A nanobody against a DUF559 domain-containing protein, one substitution at a time

Our target today is a DUF559 domain-containing protein from Hyphomicrobiales, and this is the sequence we work with: MPHSNITPKTRERARKLRTELTRAEAKMWNLLRDFRPRGARFRRETPIGPYIADFAWLSKKVVIEVDGDSHETVAGRAHDNVRDAWMKDQGYTVLRFDNSDLIDAEDHVFLEIEKAISTYLDDH

The binder is a nanobody, a single antibody domain of 116 residues, numbered here straight along the chain, and it starts out as: QVQLQESGGGLVQAGGSLRLSCAASGNVNINTELGWYRQAPGKEREFVAGIVWGVTGYADSVKGRFTISRDNAKNTVYLQMNSLKPEDTAVYYCAAYIPITNTRYWGQGTQVTVSS

In silico complex, binder last:
């Protein structure tokens, strides 16, 4: 079930989300480009099982999530536990950053990502 | 467009057990994340347990004591609560999350009171 169930509706929603970027997601995407010459292959708005990941390197099972201002509600923040548990159960490494991390601590975000993927990079 | 009906709450002594049920109807399918949250007096609503595609997640405070399960044919989710403690006292809310639309729905909640 988890490996094969991407419906036509899910693909259509993923395509729409790929054409729309928030400011925080744009900053993350630019940051991730620095790893592309080093062999990283992240995609935006990637379907994984019942979820749409903000950024994913599918072959290495790395997911990066950026929580925008819409996730600052109590309900929105509480929901991430199941999503993250599901992803980890499927073997994904999940890195999660708030919008403020990308604005105020971009160097820390870069270092956390590099640490998590260093063994997969071409210059390891 | 999702309706949630909780049942099974009540008063129980510490060390006891309760089983909560939540029937989901409307736009609910296998990709819908079903789960439970709780809110104690004076506290923020917090995640308790969730299930999607047979994979479960739990808050640290309930691991080993609570078990979530789901009957997809009935679109019903259950929370088996064992070894209950006074700090488990809260209103328990059923929740349904539809990731593709990023939409969450809530039940009205059911009171669980654990007496010492």
């Amino acid at each position: 079930m988890p490996h094969s169930n991407i419906t036509p509706k899910t693909r259509e929603r993923a395509r729409k989300l790929r054409t729309e970027l928030t400011r925080a997601e744009a900053k993350m995407w630019n940051l991730l480009r620095d790893f592309r010459p080093r062999g990283a292959r992240f995609r935006r708005e990637t379907p994984i099982g019942p979820y749409i990941a903000d950024f994913a390197w599918l072959s290495k099972k790395v997911v990066i999530e950026v929580d925008g201002d819409s996730h600052e509600t109590v309900a929105g923040r509480a929901h991430d536990n199941v999503r993250d548990a599901w992803m980890k159960d499927q073997g994904y490494t999940v890195l999660r950053f708030d919008n403020s991390d990308l604005i105020d601590a971009e160097d820390h975000v870069f270092l956390e990502i590099e640490k998590a993927i260093s063994t997969y990079l071409d210059d390891h | 467009q999702v309706q949630l009906q909780e049942s099974g709450g009540g008063l129980v002594q510490a060390g006891g057990s309760l089983r909560l049920s939540c029937a989901a109807s409307g736009n609910v399918n296998i990709n819908t994340e079903l789960g439970w949250y709780r809110q104690a007096p004076g506290k923020e609503r917090e995640f308790v347990a969730g299930i999607v595609w047979g994979v479960t997640g739990y808050a640290d405070s309930v691991k080993g004591r609570f078990t979530i399960s789901r009957d997809n044919a009935k679109n019903t989710v259950y929370l088996q609560m064992n070894s209950l403690k006074p700090e488990d006292t809260a209103v328990y809310y059923c929740a349904a999350y539809i990731p593709i639309t990023n939409t969450r729905y809530w039940g009205q909640g059911t009171q669980v009171t654990v007496s010492s």

Please keep in mind that every structure and every outcome I describe comes from a computer model, and nothing here has been measured at the bench.

In the first round the substitution is p.Tyr97Phe, in CDR3, the third binding loop of the nanobody. The Tyr97Phe variant is predicted to bind the target about as well as the starting design, which is our first baseline. The model gives no trustworthy placement for either version, so we have no contacts to compare. What we can say is that the change removes a hydroxyl and keeps the aromatic ring, and perhaps the ring is the part that counts. The baseline stays as it is, with Tyr97.

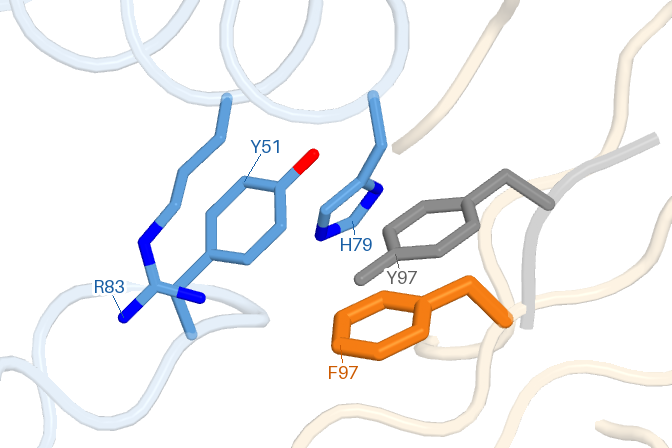
Close-up of p.Tyr97Phe, with the old side chain in gray, the new one in orange and the target's Tyr51, His79 and Arg83 in blue. Each close-up shows one of several predicted models, with close polar atoms joined by dashes; some don't hold up in repeat predictions, and the text doesn't count them.

The next round moves to CDR2, the second loop, with p.Gly50Ser. This substitution, within the binding region of the binder, is predicted to disfavor binding to the target. Again neither version is placed reliably, so the contacts can't tell us why. Glycine has no side chain, and serine adds a small polar one; possibly that polar group is unwelcome here. Gly50 is kept.

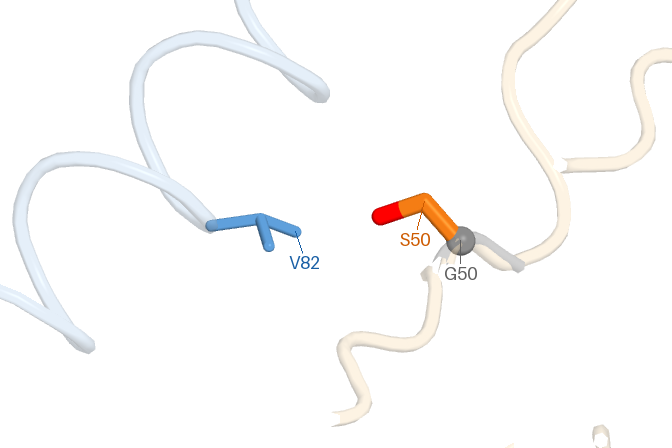
Close-up of p.Gly50Ser, with the old binder laid onto the new pose and the target's Val82 drawn.

We stay at the same position and try something much larger, p.Gly50Tyr. The predicted grip of this variant on the target loosens relative to the baseline. Tyrosine brings a big aromatic ring and a hydroxyl at once, so either its bulk or its polar end could be the trouble. With no dependable pose before or after, we can't separate the two. The glycine remains.

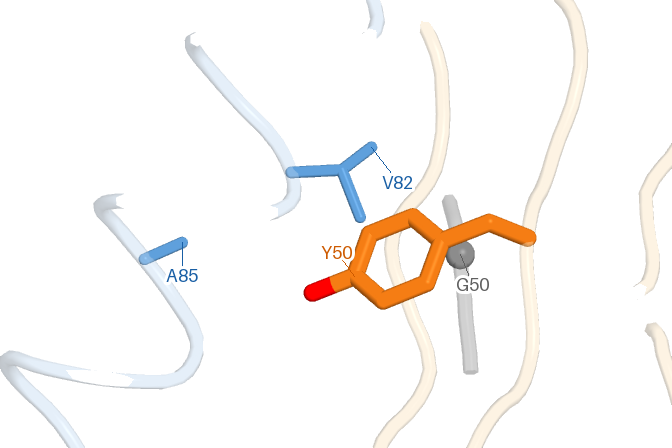
Close-up of p.Gly50Tyr, with the target's Val82 and Ala85 drawn.

Now a side chain that is bulky but purely greasy: p.Gly50Leu. Against the target, this variant is predicted to perform on par with the baseline. That is useful next to the tyrosine result, because it suggests that added size alone is not what hurts at position 50. The interface is still unresolved in the model, so this rests on the comparison and not on any contact we can see. Since leucine brings no gain, the baseline keeps Gly50.

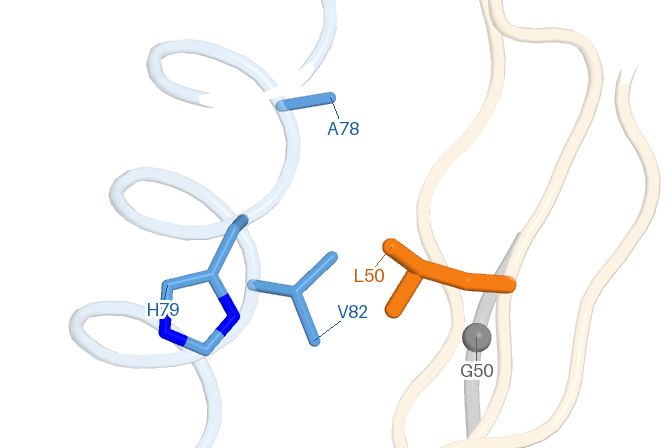
Close-up of p.Gly50Leu, with the target's Ala78, His79 and Val82 drawn.

Here is the smallest step available at this position, p.Gly50Ala, which adds a single methyl group. The predicted outcome is that it leaves the complex with the target unchanged. Alanine and serine are close in size, yet alanine holds level where serine slips, which fits the idea that polarity matters more than bulk. No reliable pose is available to test that idea, and the baseline does not move.

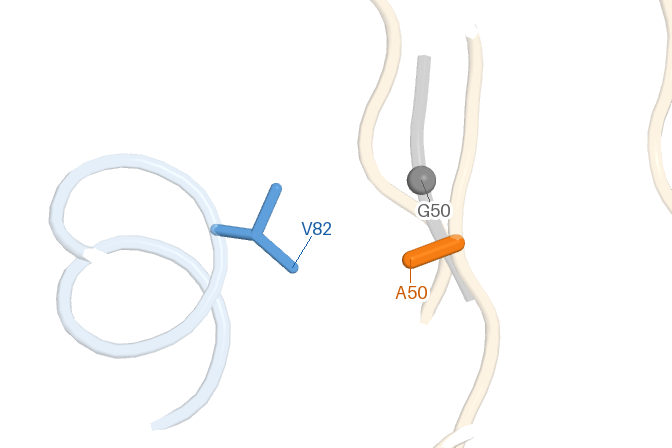
Close-up of p.Gly50Ala, with the target's Val82 drawn.

Back in CDR3, the substitution is p.Pro99Leu. The Pro99Leu variant is predicted to bind the target worse than the baseline. Both side chains are nonpolar, so a loss of greasiness is not the obvious explanation. Proline is the more rigid of the two, and the loop may depend on that stiffness, but without a confident pose this is only an inference. Pro99 stays.

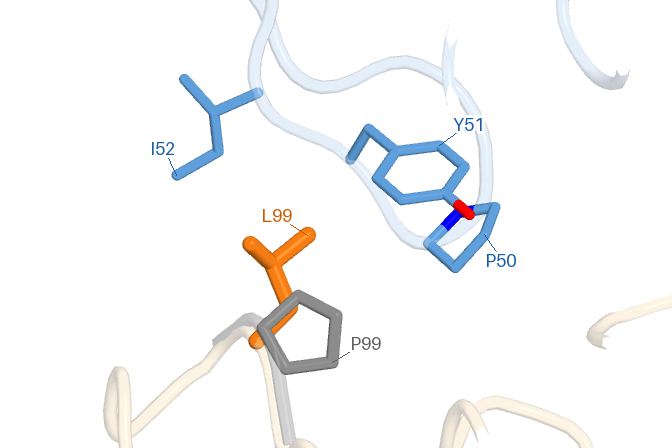
Close-up of p.Pro99Leu, with the old binder laid onto the new pose and the target's Pro50, Tyr51 and Ile52 drawn.

We return to position 50 in CDR2 with a charged residue, p.Gly50Asp. It is predicted to disfavor binding to the target. Put the five versions side by side: serine, tyrosine and aspartate all carry a polar or charged group and all fall behind, while leucine and alanine carry none and keep pace with glycine. So this spot seems to prefer nonpolar character, although the model still shows us no settled contact there. The baseline keeps its glycine.

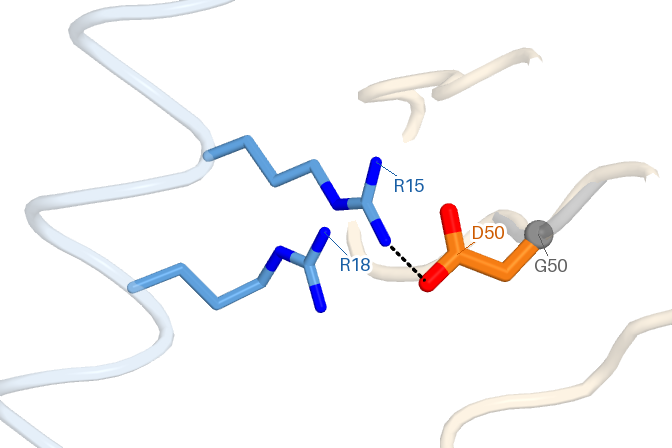
Close-up of p.Gly50Asp, with the old binder laid onto the new pose and the target's Arg15 and Arg18 drawn.

One residue along in CDR2, we try p.Ile51Phe. The predicted grip on the target loosens. Phenylalanine is as greasy as isoleucine but larger and flat, so shape may matter more than polarity at this site. The contacts do not settle it, as neither version has a pose we can rely on. Ile51 is retained.

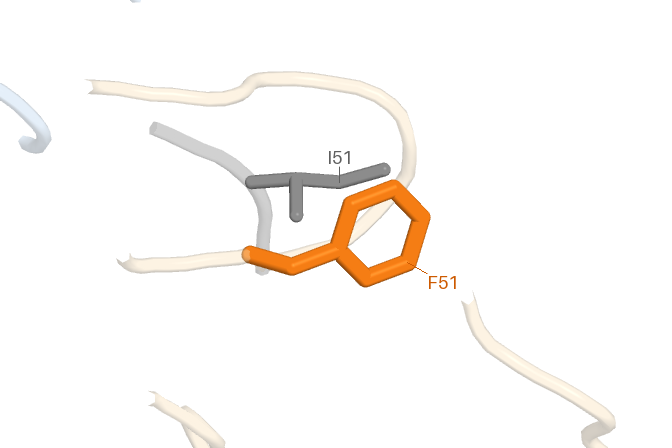
Close-up of p.Ile51Phe, with no target residue close enough to be drawn.

This round makes two substitutions together, p.Val55Asn in CDR2 and p.Asn102Arg in CDR3. Against the target, the double variant is predicted to perform worse than the baseline. One change swaps a greasy side chain for a polar one, and the other brings in a positive charge. Either could be responsible, or both, because they are never tested apart and the model places neither version well. Both original residues stay.

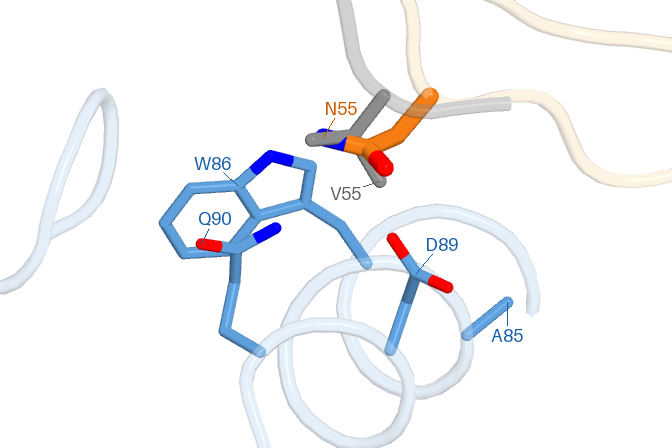
Close-up of p.Val55Asn, with the target's Ala85, Trp86, Asp89 and Gln90 drawn.

Another pair comes next: p.Gly54Ser in CDR2 and p.Ile100Leu in CDR3. The prediction is that together they stabilize the complex with the target, and by a large margin. The model now offers contacts to read, but they are modest ones. Leu100 makes only a light contact with the target's Ile52, one greasy side chain against another, and Ser54 has no lasting contact at all. That is too little to explain so big a gain, and we can't divide the credit between the two. Both are carried forward, and this becomes the new baseline.

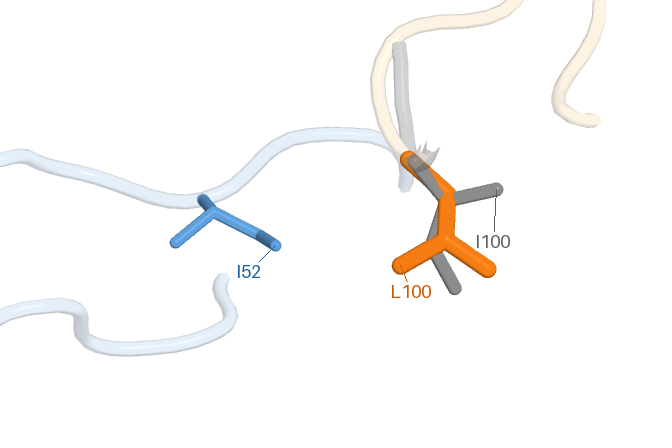
Close-up of p.Ile100Leu, with the old binder laid onto the new pose and the target's Ile52 drawn.

On that baseline we make p.Gly57Ala, again in CDR2. The Gly57Ala variant is predicted to bind the target better. Gly57 has no lasting contact with the target, whereas Ala57 rests against the target's Val82. The likely reason is simple: one added methyl gives a nonpolar neighbor something to pack against. Ala57 is carried forward, and the baseline moves again.

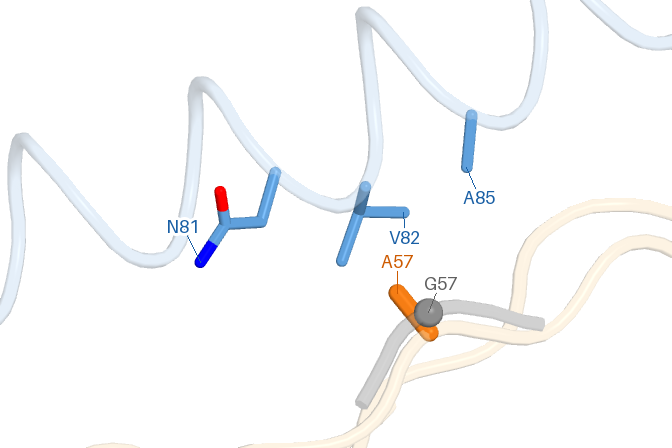
Close-up of p.Gly57Ala, with the target's Asn81, Val82 and Ala85 drawn.

Now to the far end of CDR3, with p.Arg104Asp, which reverses a charge. This substitution is predicted to favor binding to the target. Arg104 only brushes the target's Ala75 and His79, while Asp104 forms a hydrogen bond to His79. There is a cost elsewhere, as the binder's Val52 gives up its packing on the target's Tyr51. An acid is a natural partner for histidine, so the new bond plausibly outweighs that loss. Asp104 joins the baseline.

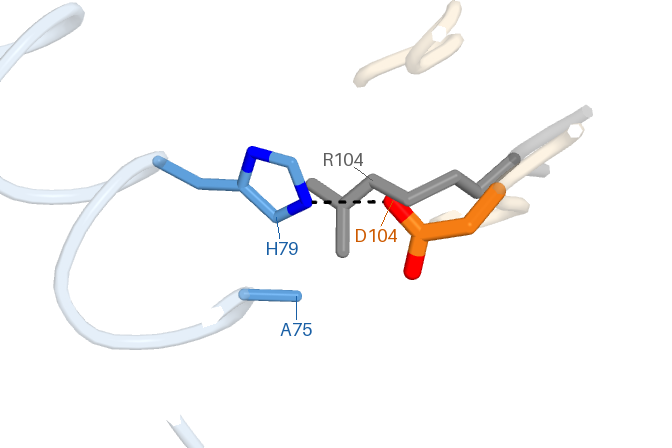
Close-up of p.Arg104Asp, with the target's Ala75 and His79 drawn.

The next round puts in two arginines, p.Gly50Arg in CDR2 and p.Tyr97Arg in CDR3. The predicted grip on the target loosens severely. In the baseline, Tyr97 packs on the target's His79 and Gly50 lightly touches Val82; with both arginines in place, the model has no reliable pose left. A charged chain is a poor match for a greasy valine, and arginine lacks the ring that tyrosine offers to His79. Either change might do the damage, and this round can't say which. The baseline stands.

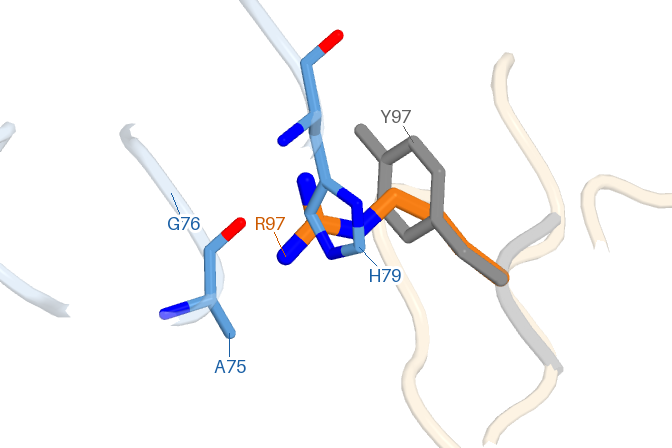
Close-up of p.Tyr97Arg, with the variant laid onto the earlier design's pose and the target's Ala75, Gly76 and His79 drawn.

In CDR1, the first loop, we have p.Glu33Lys. Against the target, this variant is predicted to perform far worse than the baseline. Glu33 is a busy residue: it hydrogen-bonds to the target's Tyr51 and His79 and also packs on Tyr51 and Val82. With lysine there, the confident pose is gone. The change turns a negative charge into a positive one, and that probably costs the partnership with His79. Glu33 is kept.

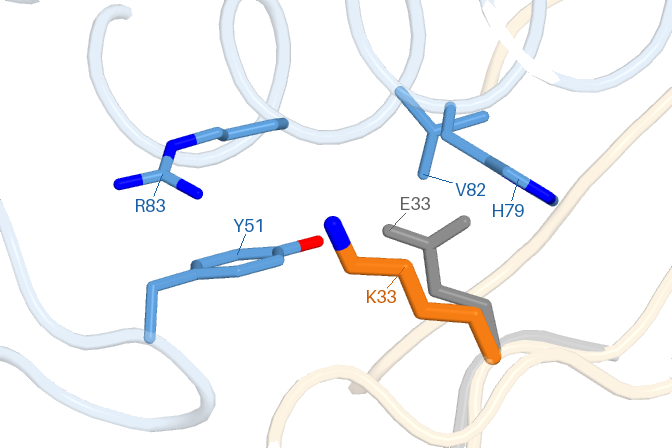
Close-up of p.Glu33Lys, with the variant laid onto the earlier design's pose and the target's Tyr51, His79, Val82 and Arg83 drawn.

We come back to the CDR3 proline with p.Pro99His. It is predicted to destabilize the complex with the target, and strongly. At first sight this is a surprise, because His99 still packs on the target's Tyr51, as Pro99 does, and its side chain adds a hydrogen bond to the backbone of Ile52. But Glu33 loses both its hydrogen bond to Tyr51 and its packing there. It seems the new bond does not repay what the neighboring loop gives up. Pro99 remains.

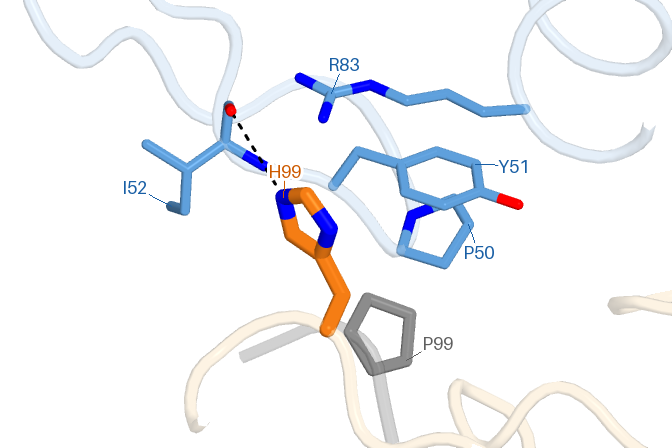
Close-up of p.Pro99His, with the target's Pro50, Tyr51, Ile52 and Arg83 drawn.

The last round pairs two CDR3 substitutions, p.Tyr97Asp and p.Pro99Val. The double variant is predicted to bind the target far worse. Before the change, Tyr97 packs on His79 and Pro99 on Tyr51; afterwards the model can't place the binder with confidence. Aspartate gives up the aromatic ring, and valine gives up proline's rigidity, so each is a plausible culprit, but the pair is not split. Neither is carried forward.

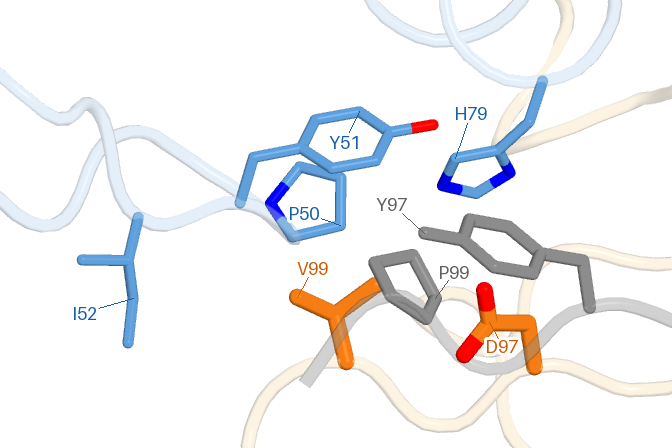
Close-up of p.Pro99Val and p.Tyr97Asp, with the target's Pro50, Tyr51, Ile52 and His79 drawn.

So the best design overall is the baseline set by the aspartate at position 104. It carries Ser54, Ala57, Leu100 and Asp104, it is predicted to be far better than the start, and its modelled interface earns moderate confidence. Its sequence reads: QVQLQESGGGLVQAGGSLRLSCAASGNVNINTELGWYRQAPGKEREFVAGIVWSVTAYADSVKGRFTISRDNAKNTVYLQMNSLKPEDTAVYYCAAYIPLTNTDYWGQGTQVTVSS

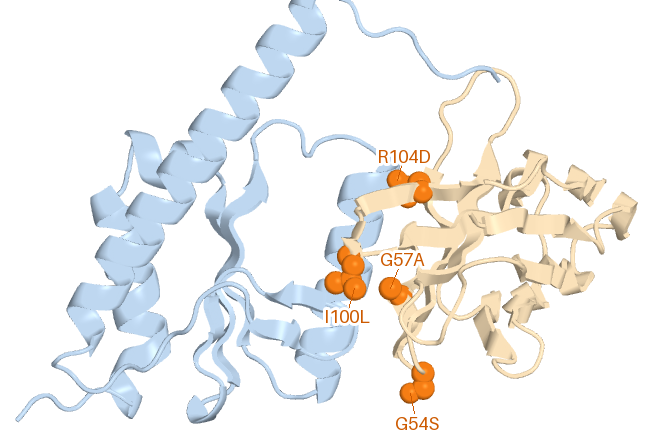
The whole final complex, with the target in pale blue, the binder in pale orange and the side chains that differ from the start as orange spheres.

What does this target want from a binder, then, as far as the predictions go? Mostly it wants greasy and aromatic side chains against a largely nonpolar helical surface, plus a few well-placed acids. In the final model, the framework residues Tyr37 and Phe47 cover Val74, Ala75, Ala78 and Val82 of the target. In CDR2, Val52 and Trp53 pack around Pro50 and Trp86, Val55 sits against Ala85, Trp86 and Asp89, and Ala57 meets Val82. Those call for nonpolar side chains, small at position 57, where alanine improves on glycine.

His79 is the polar anchor. The predictions favor acids facing it, Glu33 and Asp104, and lysine at 33 is heavily penalized. Position 97 should probably stay aromatic: phenylalanine holds level with tyrosine, while arginine and aspartate appear only in losing pairs. Keep proline at 99, since leucine and histidine both fall behind on their own, and valine does so alongside another change. At position 50, stay with glycine, alanine or leucine and avoid polar or charged groups. Leucine at 100 is worth keeping with serine at 54, though we don't know which of them matters. And be wary of a new hydrogen bond that disturbs Glu33.